User: The target is a DinB-like domain-containing protein from Acidobacteriota.

Target sequence: MTPEIEGYLDQLLSITQDLPGVVADLTDEQFNWQRSPGSWSIAQCLDHLNLTAARFLPAMDAAIAEARRKEMLSPGPFSYPLLERWFVRSQEPPPKIRARALKRFVPRASLSIGEVVPQFIDWQERIGDRLRRADGVDLQRAKHRSPVMALFTWRLGTIFALTLAHERRHLWQARQVRIDPRFPR

Starting minibinder: SRRERRIELAAGAVTIALAVFLQFADSDGGGDDDDGDDDNSPEQMIKDALAAVRDFLKFAEEDEQ

The predicted pose of the binder on its target:
């Protein structure tokens, strides 16, 4: 297994292992509690991640399939454009730059923990499957149009790194809700 | 090269500004990604774009290290 893919799988595992600290022992009321009007609940942070994964996974599949068909294979190391590396870093918590979710990624208003958390775990497993299928692919040459903004193209390694950084961002955000002094006990 | 670096930085800045503009045009004003500040003004859009470009340029300086 290439070092970069192994690193991504290790990160995915670490993120998944952090999930109980965010969602364990919560009622649906706690899960949907908001610090203020317009801020996201723990539920909304996870639902946003589920909506994002639903858009990004087909992009991963398409990039992997095209790269393998064209025999774009390399063990690395890989190098990514400055802008793509900045964009990935900008997603890492804590957020330094204000952002707004696009309409198709805005989470629903009232959500069930029994639906949302198992969906997130299922997406984690599906992302892991794509990482393993990408082993040996030239992550620098493989690419796909951005699922968010079709005018932009991202390299496959950037898509993976962005997915992981974005998960860390919103789990951190969800953690801030849970540790808020006003969080219902 | 220095010229190539300058072109890369300029293209990056334009791309970031465009992305912020498209995010602004597509947002529905629902929940915020980061905090609770619900300012949808064109002035805030410009401030957000400038902050993003500034952060990108700072990142580029660190990257040269």
């Amino acid at each position: 297994m290439t070092p970069e893919i192994e690193g991504y799988l290790d990160q995915l595992l670490s993120i998944t292992q952090d999930l109980p600290g965010v969602v364990a022992d919560l009622t649906d009321e706690q899960f949907n509690w908001q610090r203020s009007p317009g801020s996201w609940s723990i539920a909304q942070c996870l639902d946003h991640l589920n909506l994002t994964a639903a858009r990004f996974l087909p992009a991963m599949d398409a990039a992997i399939a095209e790269a393998r068909r064209k025999e774009m294979l390399s063990p690395g190391p890989f190098s990514y454009p400055l802008l793509e590396r900045w964009f990935v870093r900008s997603q890492e918590p804590p957020p330094k730059i204000r952002a707004r979710a696009l309409k198709r990624f805005v989470p629903r208003a009232s959500l069930s923990i029994g639906e949302v958390v198992p969906q997130f775990i299922d997406w984690q497993e599906r992302i892991g499957d794509r990482l393993r299928r990408a082993d040996g692919v030239d992550l620098q040459r493989a690419k796909h149009r951005s699922p968010v903004m079709a005018l932009f193209t991202w390299r496959l390694g950037t898509i993976f790194a962005l997915t992981l950084a974005h998960e860390r961002r919103h789990l951190w955000q969800a953690r801030q809700v849970r540790i808020d002094p006003r969080f219902p006990r | 090269s220095r010229r190539e670096r300058r072109i890369e930085l300029a293209a990056g800045a334009v791309t970031i500004a465009l992305a912020v503009f498209l995010q602004f045009a597509d947002s529905d004003g629902g929940g915020d990604d980061d905090d609770g500040d619900d300012d949808n003004s064109p002035e805030q859009m410009i401030k957000d774009a400038l902050a993003a470009v500034r952060d990108f340029l700072k990142f580029a300086e660190e990257d040269e290290q």

Model: All structures and effects discussed here are computed, judged at the predicted interface rather than measured.

User: Classify the predicted effect of D39L/A52V/F56L on binding as increased, decreased or unchanged.

Model: Greatly decreased. The binder's Phe56 lies against the target's Leu82, Leu83 and Trp86, whereas the smaller Leu56 misses Leu82. Val52 keeps alanine's partners, but Leu39 loses a backbone hydrogen bond to the target's Arg100, and the binder shifts. Poorer hydrophobic packing may contribute, though no mutation is isolated.

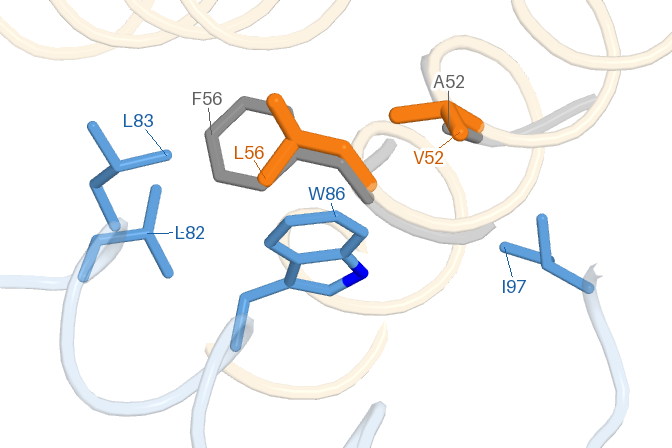
F56L and A52V beside the target's Leu82, Leu83, Trp86 and Ile97, with old side chains gray, new ones orange and target residues blue. Throughout, dashed lines are the polar contacts of just the one model drawn; the description keeps to bonds found in a majority of the models.

User: D28L/A60P/D63L would impair predicted recognition of the target. True?

Model: True, the model has it impaired. Leu63 cannot keep aspartate's salt bridge to the target's Arg85, and Pro60, a poor helix former, nearly loses the target's Leu82. In the shifted pose, the binder's Leu28 finds the target's Phe87, apparently too little compensation.

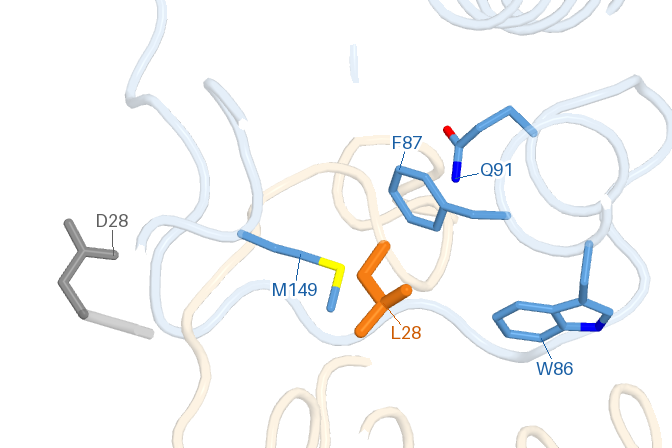
D28L near the target's Trp86, Phe87 and Met149, with the old binder overlaid on the new pose.

User: In which direction does E8G/S27M/F59R push predicted binding?

Model: Sharply downward, with no reliable pose. The parent, still the starting design, rests Phe59 on the target's Leu82, Arg85, Trp86 and Arg89. Arginine there would bring positive charge between two target arginines, a plausible clash. Gly8 also removes a side chain that touches the target's Leu82.

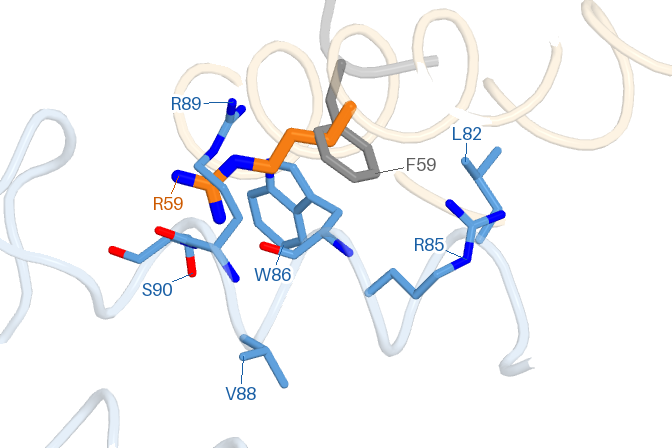
F59R, overlaid on the parent's pose, by the target's Leu82, Arg85, Trp86 and Arg89.

User: Compared with the parent, does L18T/F59Y/A60S improve predicted binding?

Model: No, it declines. The binder's Tyr59 and Ser60 retain their partners, but Thr18 gives up leucine's contact with the target's Phe152. That lost hydrophobic contact could matter, as could threonine and serine being less suited to helices.

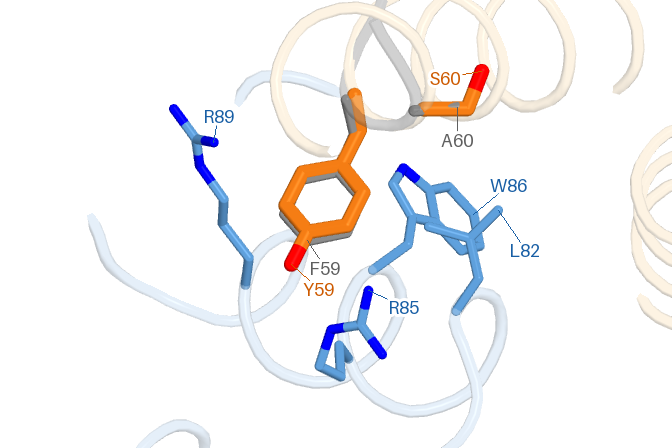
F59Y and A60S with the target's Leu82, Arg85, Trp86 and Arg89.

User: Is predicted binding increased, decreased or unchanged by G31T/D34Q/F56Y?

Model: Essentially unchanged, so the parent stays. In the binder's loop, Thr31 trades glycine's backbone hydrogen bond to the target's Trp40 for contact with Arg100, while Gln34 remains peripheral. Tyr56 preserves the aromatic ring and all three of its target partners.

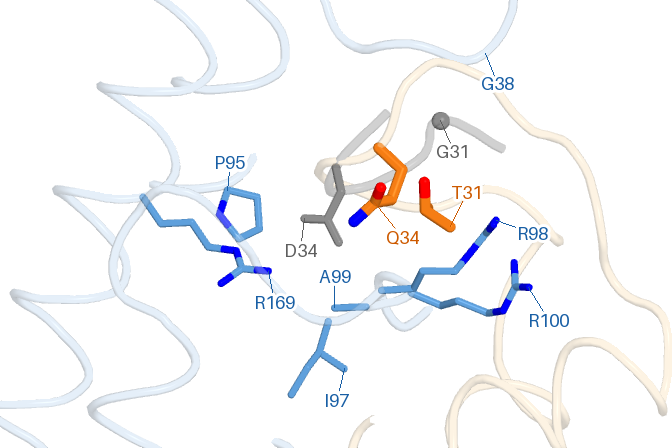
D34Q and G31T near the target's Pro95, Arg98, Ala99 and Arg100.

User: Is it true that D32A/D34I/F59Y would impair recognition in the model?

Model: Not true; predicted recognition stays steady. The binder's Ala32 only grazes the target, as aspartate does, and Ile34 gains a nonpolar contact with the target's Pro95. Tyr59 again keeps its partners, which suggests that the decline with L18T/F59Y/A60S owes more to the other two mutations.

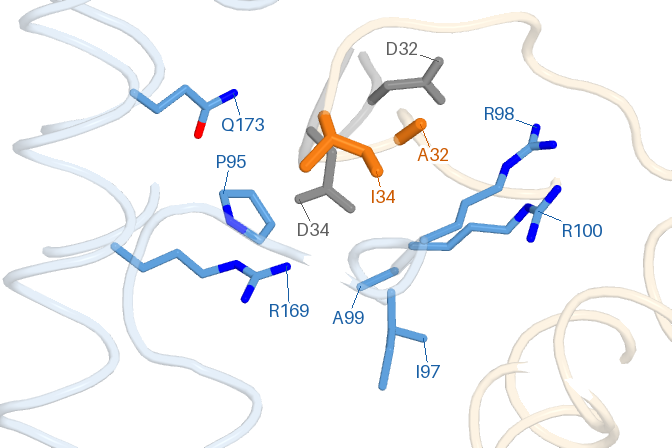
D34I and D32A near the target's Pro95, Ala99 and Arg100.

User: Which way does D28E/D38T/D63N move predicted binding?

Model: Nowhere much. The binder's longer Glu28 reaches the target's Lys103 to form a salt bridge, while Thr38 and Asn63 surrender bridges to the target's Arg100 and Arg85. Either the changes offset each other or these bridges individually count for little.

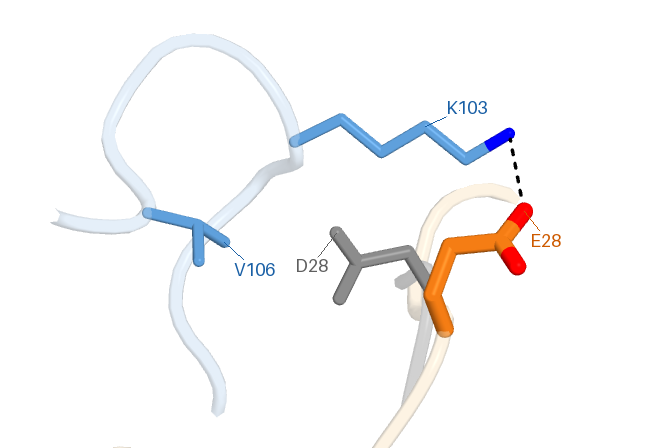
D28E beside the target's Lys103 and Val106.

User: Is A19M/Q44R/F56Y expected to bind better than the parent?

Model: Yes, predicted binding improves, and this candidate becomes the parent. The binder's Ala19 touches only the target's Met149, whereas the long, flexible Met19 also reaches Phe152. Tyr56 keeps the same partners, and Arg44 sits near the target's Arg98 despite their like charges. Fuller hydrophobic packing by Met19 is the likeliest explanation, but it is not tested alone.

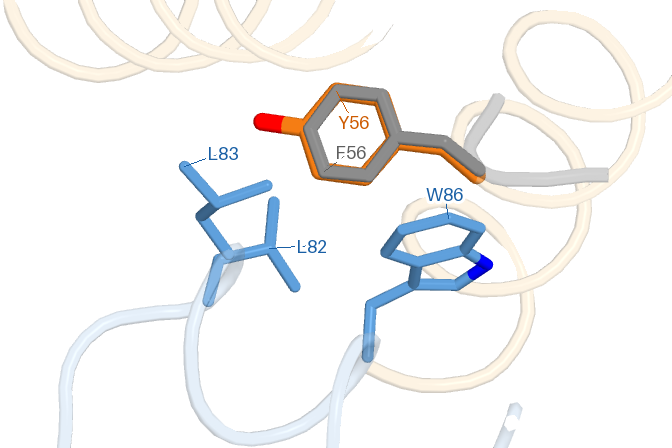
F56Y against the target's Leu82, Leu83 and Trp86.

User: How would you classify the predicted effect of E8L/Q23T/D34I on binding?

Model: About unchanged. Leu8 loses glutamate's packing and hydrogen bond with the target's Leu82. Meanwhile Thr23 settles against the target's Arg100 and Leu102, and Ile34 meets Pro95 and makes a backbone hydrogen bond to Gln173. Gains and losses may cancel.

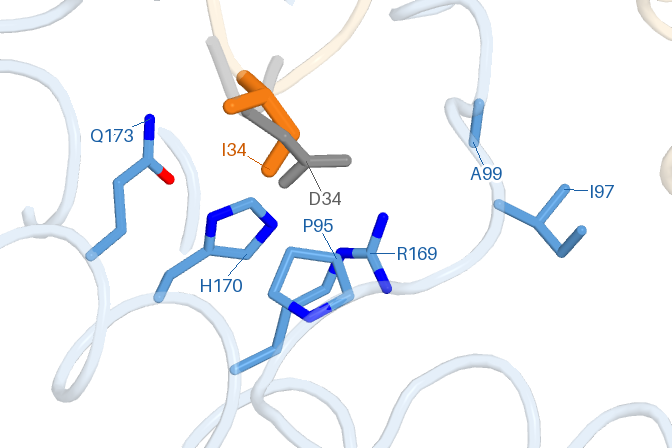
D34I near the target's Pro95, His170 and Gln173.

User: I16L/G30L/N40D would harm predicted recognition. True?

Model: True, and severely. The binder's Leu16 keeps isoleucine's partners, and Asp40 forms salt bridges with the target's Arg98 and Arg100. Leu30, replacing a barely engaged glycine, lodges among the target's Phe56, Phe87 and Leu162. But the pose shifts, and the binder's Leu18 and Asp26 lose their contacts. Accommodating the bulkier loop may disturb the first helix.

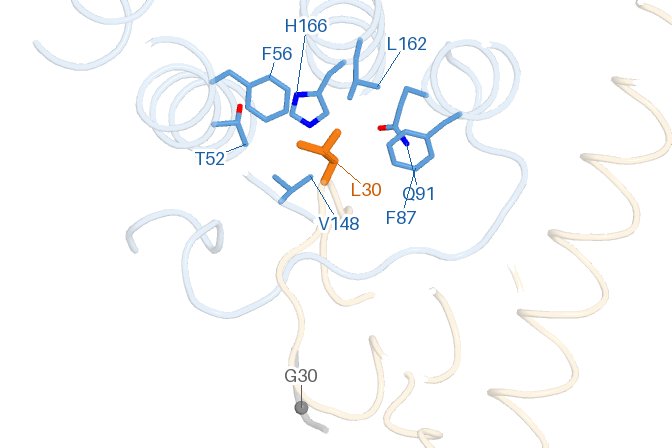
G30L among the target's Phe56, Phe87, Leu162 and His166, with the old binder overlaid on the new pose.

User: Does G12N/D26N/D34I push predicted binding up or down?

Model: Upward, making this candidate the parent. Asn12 packs against the target's Leu83, which glycine hardly reaches. Asn26 stays on the target's Leu102 but loses a hydrogen bond to Lys103, and Ile34 lies against Pro95 and Arg98. D34I also appears in two neutral candidates, so the gain may depend on Asn12, Asn26 or the combination.

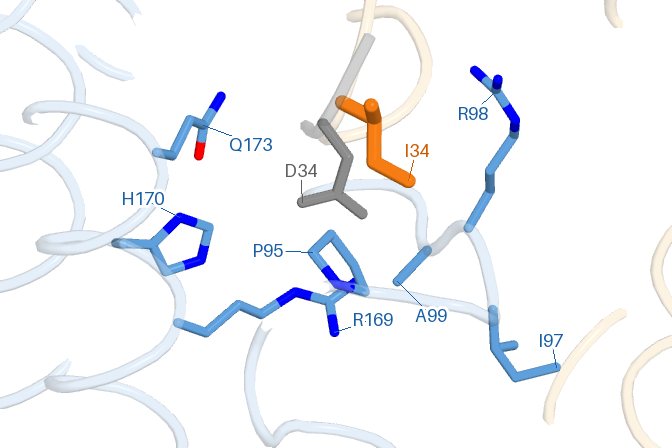
D34I with the target's Pro95, Ile97 and Arg98.

User: Does L18Q/Q23K/D33N improve on the parent's predicted binding?

Model: No, it declines. The parent's Asp33 forms a salt bridge with the target's Arg169 and hydrogen bonds with Ala99 and Gln173. Neutral Asn33 loses them all, though the binder's Asp32 takes over some. Lys23 drops glutamine's hydrogen bond to the target's Arg100 backbone, perhaps repelled by that arginine, and Gln18 makes no lasting contact.

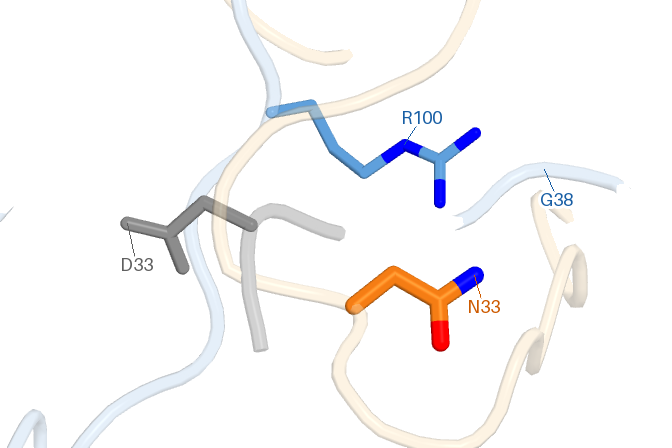
D33N near the target's Gly38 and Arg100, with the old binder overlaid on the new pose.

User: Classify predicted binding for I16E/Q23E/F59W: increased, decreased or unchanged?

Model: Greatly decreased. Glu16 puts a charge where isoleucine covers the target's Leu83 and Trp86, and that packing all but disappears, a likely cause. As the binder shifts, Glu23 moves from the target's Arg100 to the stretch from Met149 to Phe152, and the bulkier Trp59 loses Arg85.

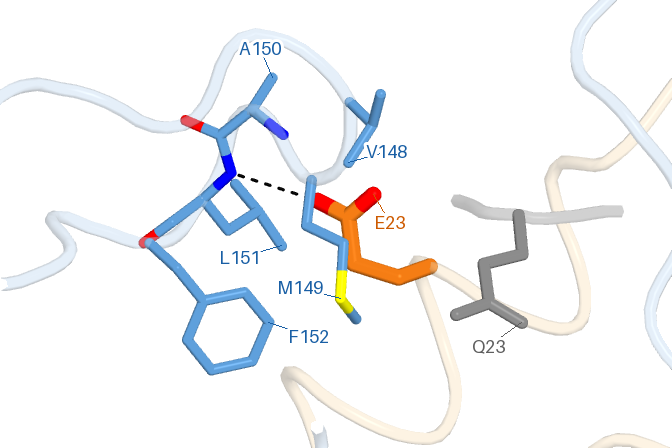
Q23E by the target's Met149, Leu151 and Phe152, with the old binder overlaid on the new pose.

User: True or false: D37I/A51D/F59P would impair predicted recognition?

Model: True, drastically, and no credible pose emerges. Pro59 removes the ring that spans four target residues and probably distorts the binder's second helix. Asp51 also adds charge near the target's Ile97, while Ile37 alters a loop residue whose backbone bonds to the target's Arg100.

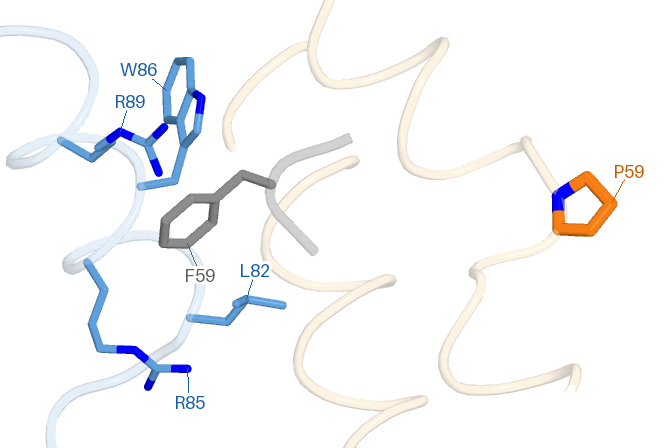
F59P, overlaid on the parent's pose, by the target's Leu82, Arg85, Trp86 and Arg89.

User: In which direction is F24L/D32E/E62Q expected to push binding?

Model: Downward. Leu24 still touches the target's Arg100, and Gln62 loses only a marginal contact. Glu32 leaves aspartate's salt bridge with the target's Arg98 for a spot by Trp40, Ala101 and His170. The binder's Asp28 and Asp33 lose interactions too, so loop rearrangement may be the cost.

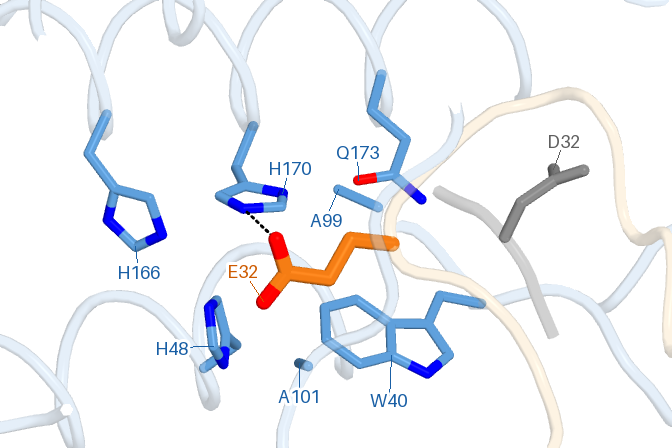
D32E near the target's Trp40, Ala101, His170 and Gln173, with the old binder overlaid on the new pose.

User: Is predicted binding better with T15S/Y56E/F59Y than with the parent?

Model: No, it falls steeply, leaving no dependable pose. Glu56 replaces an aromatic ring on the target's Leu82 and Trp86 with a charge, and Ser15 trims a residue that contacts the target's Leu83 and Phe152. Since Tyr59 is tolerated in an earlier candidate, Glu56 seems the strongest suspect.

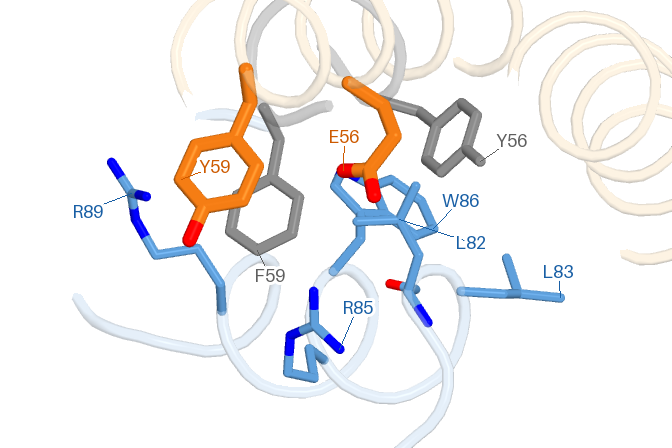
Y56E and F59Y, overlaid on the parent's pose, by the target's Leu82, Leu83, Trp86 and Arg89.

User: Does F24Y/D32A/D38T increase predicted binding, decrease it or leave it unchanged?

Model: It leaves it roughly unchanged. Tyr24 stays on the target's Arg100, and Thr38 remains peripheral. Ala32 exchanges the bridge to the target's Arg98 for packing on Trp40, Arg100 and Ala101. That bridge therefore looks dispensable. Similar loop contacts are lost with F24L/D32E/E62Q, so they don't fully explain that decline.

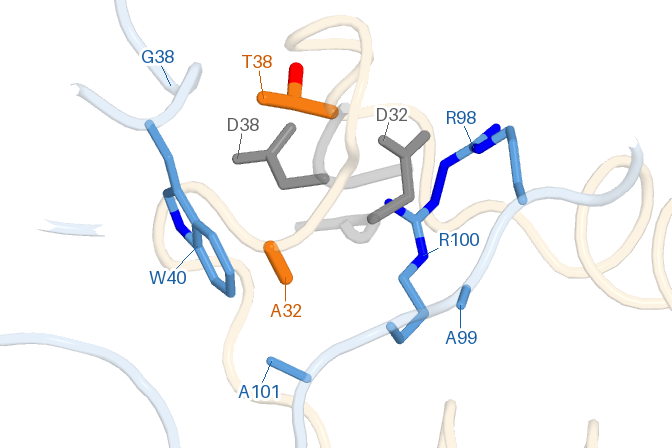
D32A and D38T near the target's Gly38, Trp40, Arg100 and Ala101.

User: E8D/N26D/D39E would impair predicted recognition. Is that so?

Model: Yes, the model has it impaired. Asp8 loses a faint contact with the target's Leu82, and Glu39 keeps the backbone bond to Arg100. Restored Asp26 gains a salt bridge to the target's Arg104 and a backbone bond to Lys103, while the binder's Asp28 loses its bridge to Lys103. The contacts give no clear reason for the drop.

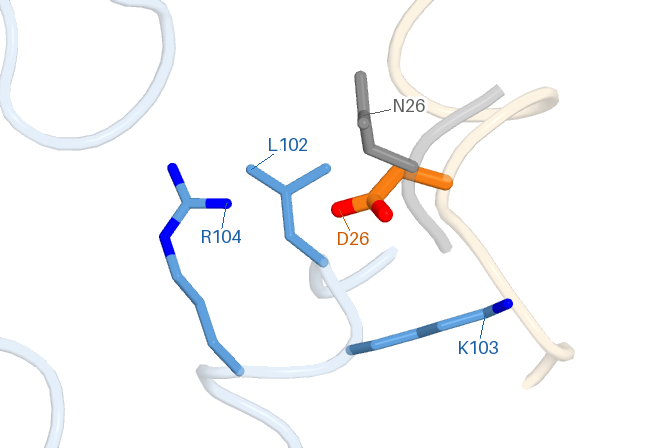
N26D beside the target's Leu102, Lys103 and Arg104.

User: Which design comes out best, and what does this target want from a binder?

Model: The best carries A19M/Q44R/F56Y and G12N/D26N/D34I. It is predicted to bind better than the start, with a confidently modelled interface.

Final sequence: SRRERRIELAANAVTIALMVFLQFANSDGGGDDIDGDDDNSPERMIKDALAAVRDYLKFAEEDEQ

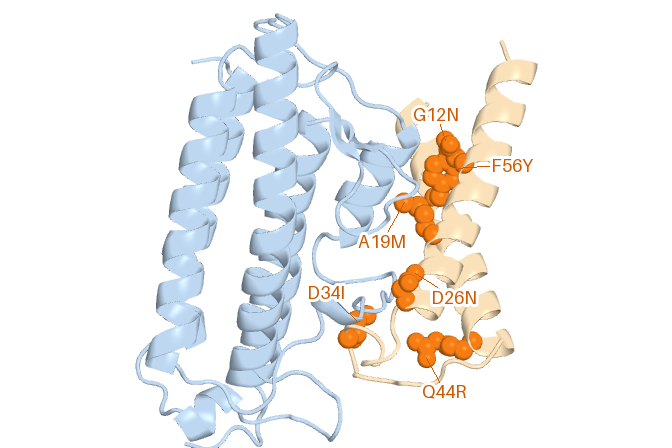
The final complex, with the target pale blue, the binder pale orange and side chains that differ from the start as orange spheres.

The predictions favor two helices covering the target's hydrophobic surface at Leu82, Leu83, Trp86, Met149 and Phe152, though the grouped mutations make each preference an inference. On the binder, that means phenylalanine or tyrosine at 56 and 59, isoleucine at 16 and methionine at 19, supported by Asn12, Thr15 and Ala52.

Along the target's basic loop, they favor keeping the binder's Asn26 on Leu102 and Ile34 on Pro95, with acidic Asp33 reaching the target's Arg169. Binder positions 32 and 38 appear more forgiving.

They disfavor charge at binder positions 16, 56 and 59, proline in the second helix, a smaller side chain at 56 and bulk at 30. Extra loop contacts or salt bridges do not appear to make up for displacing the helices.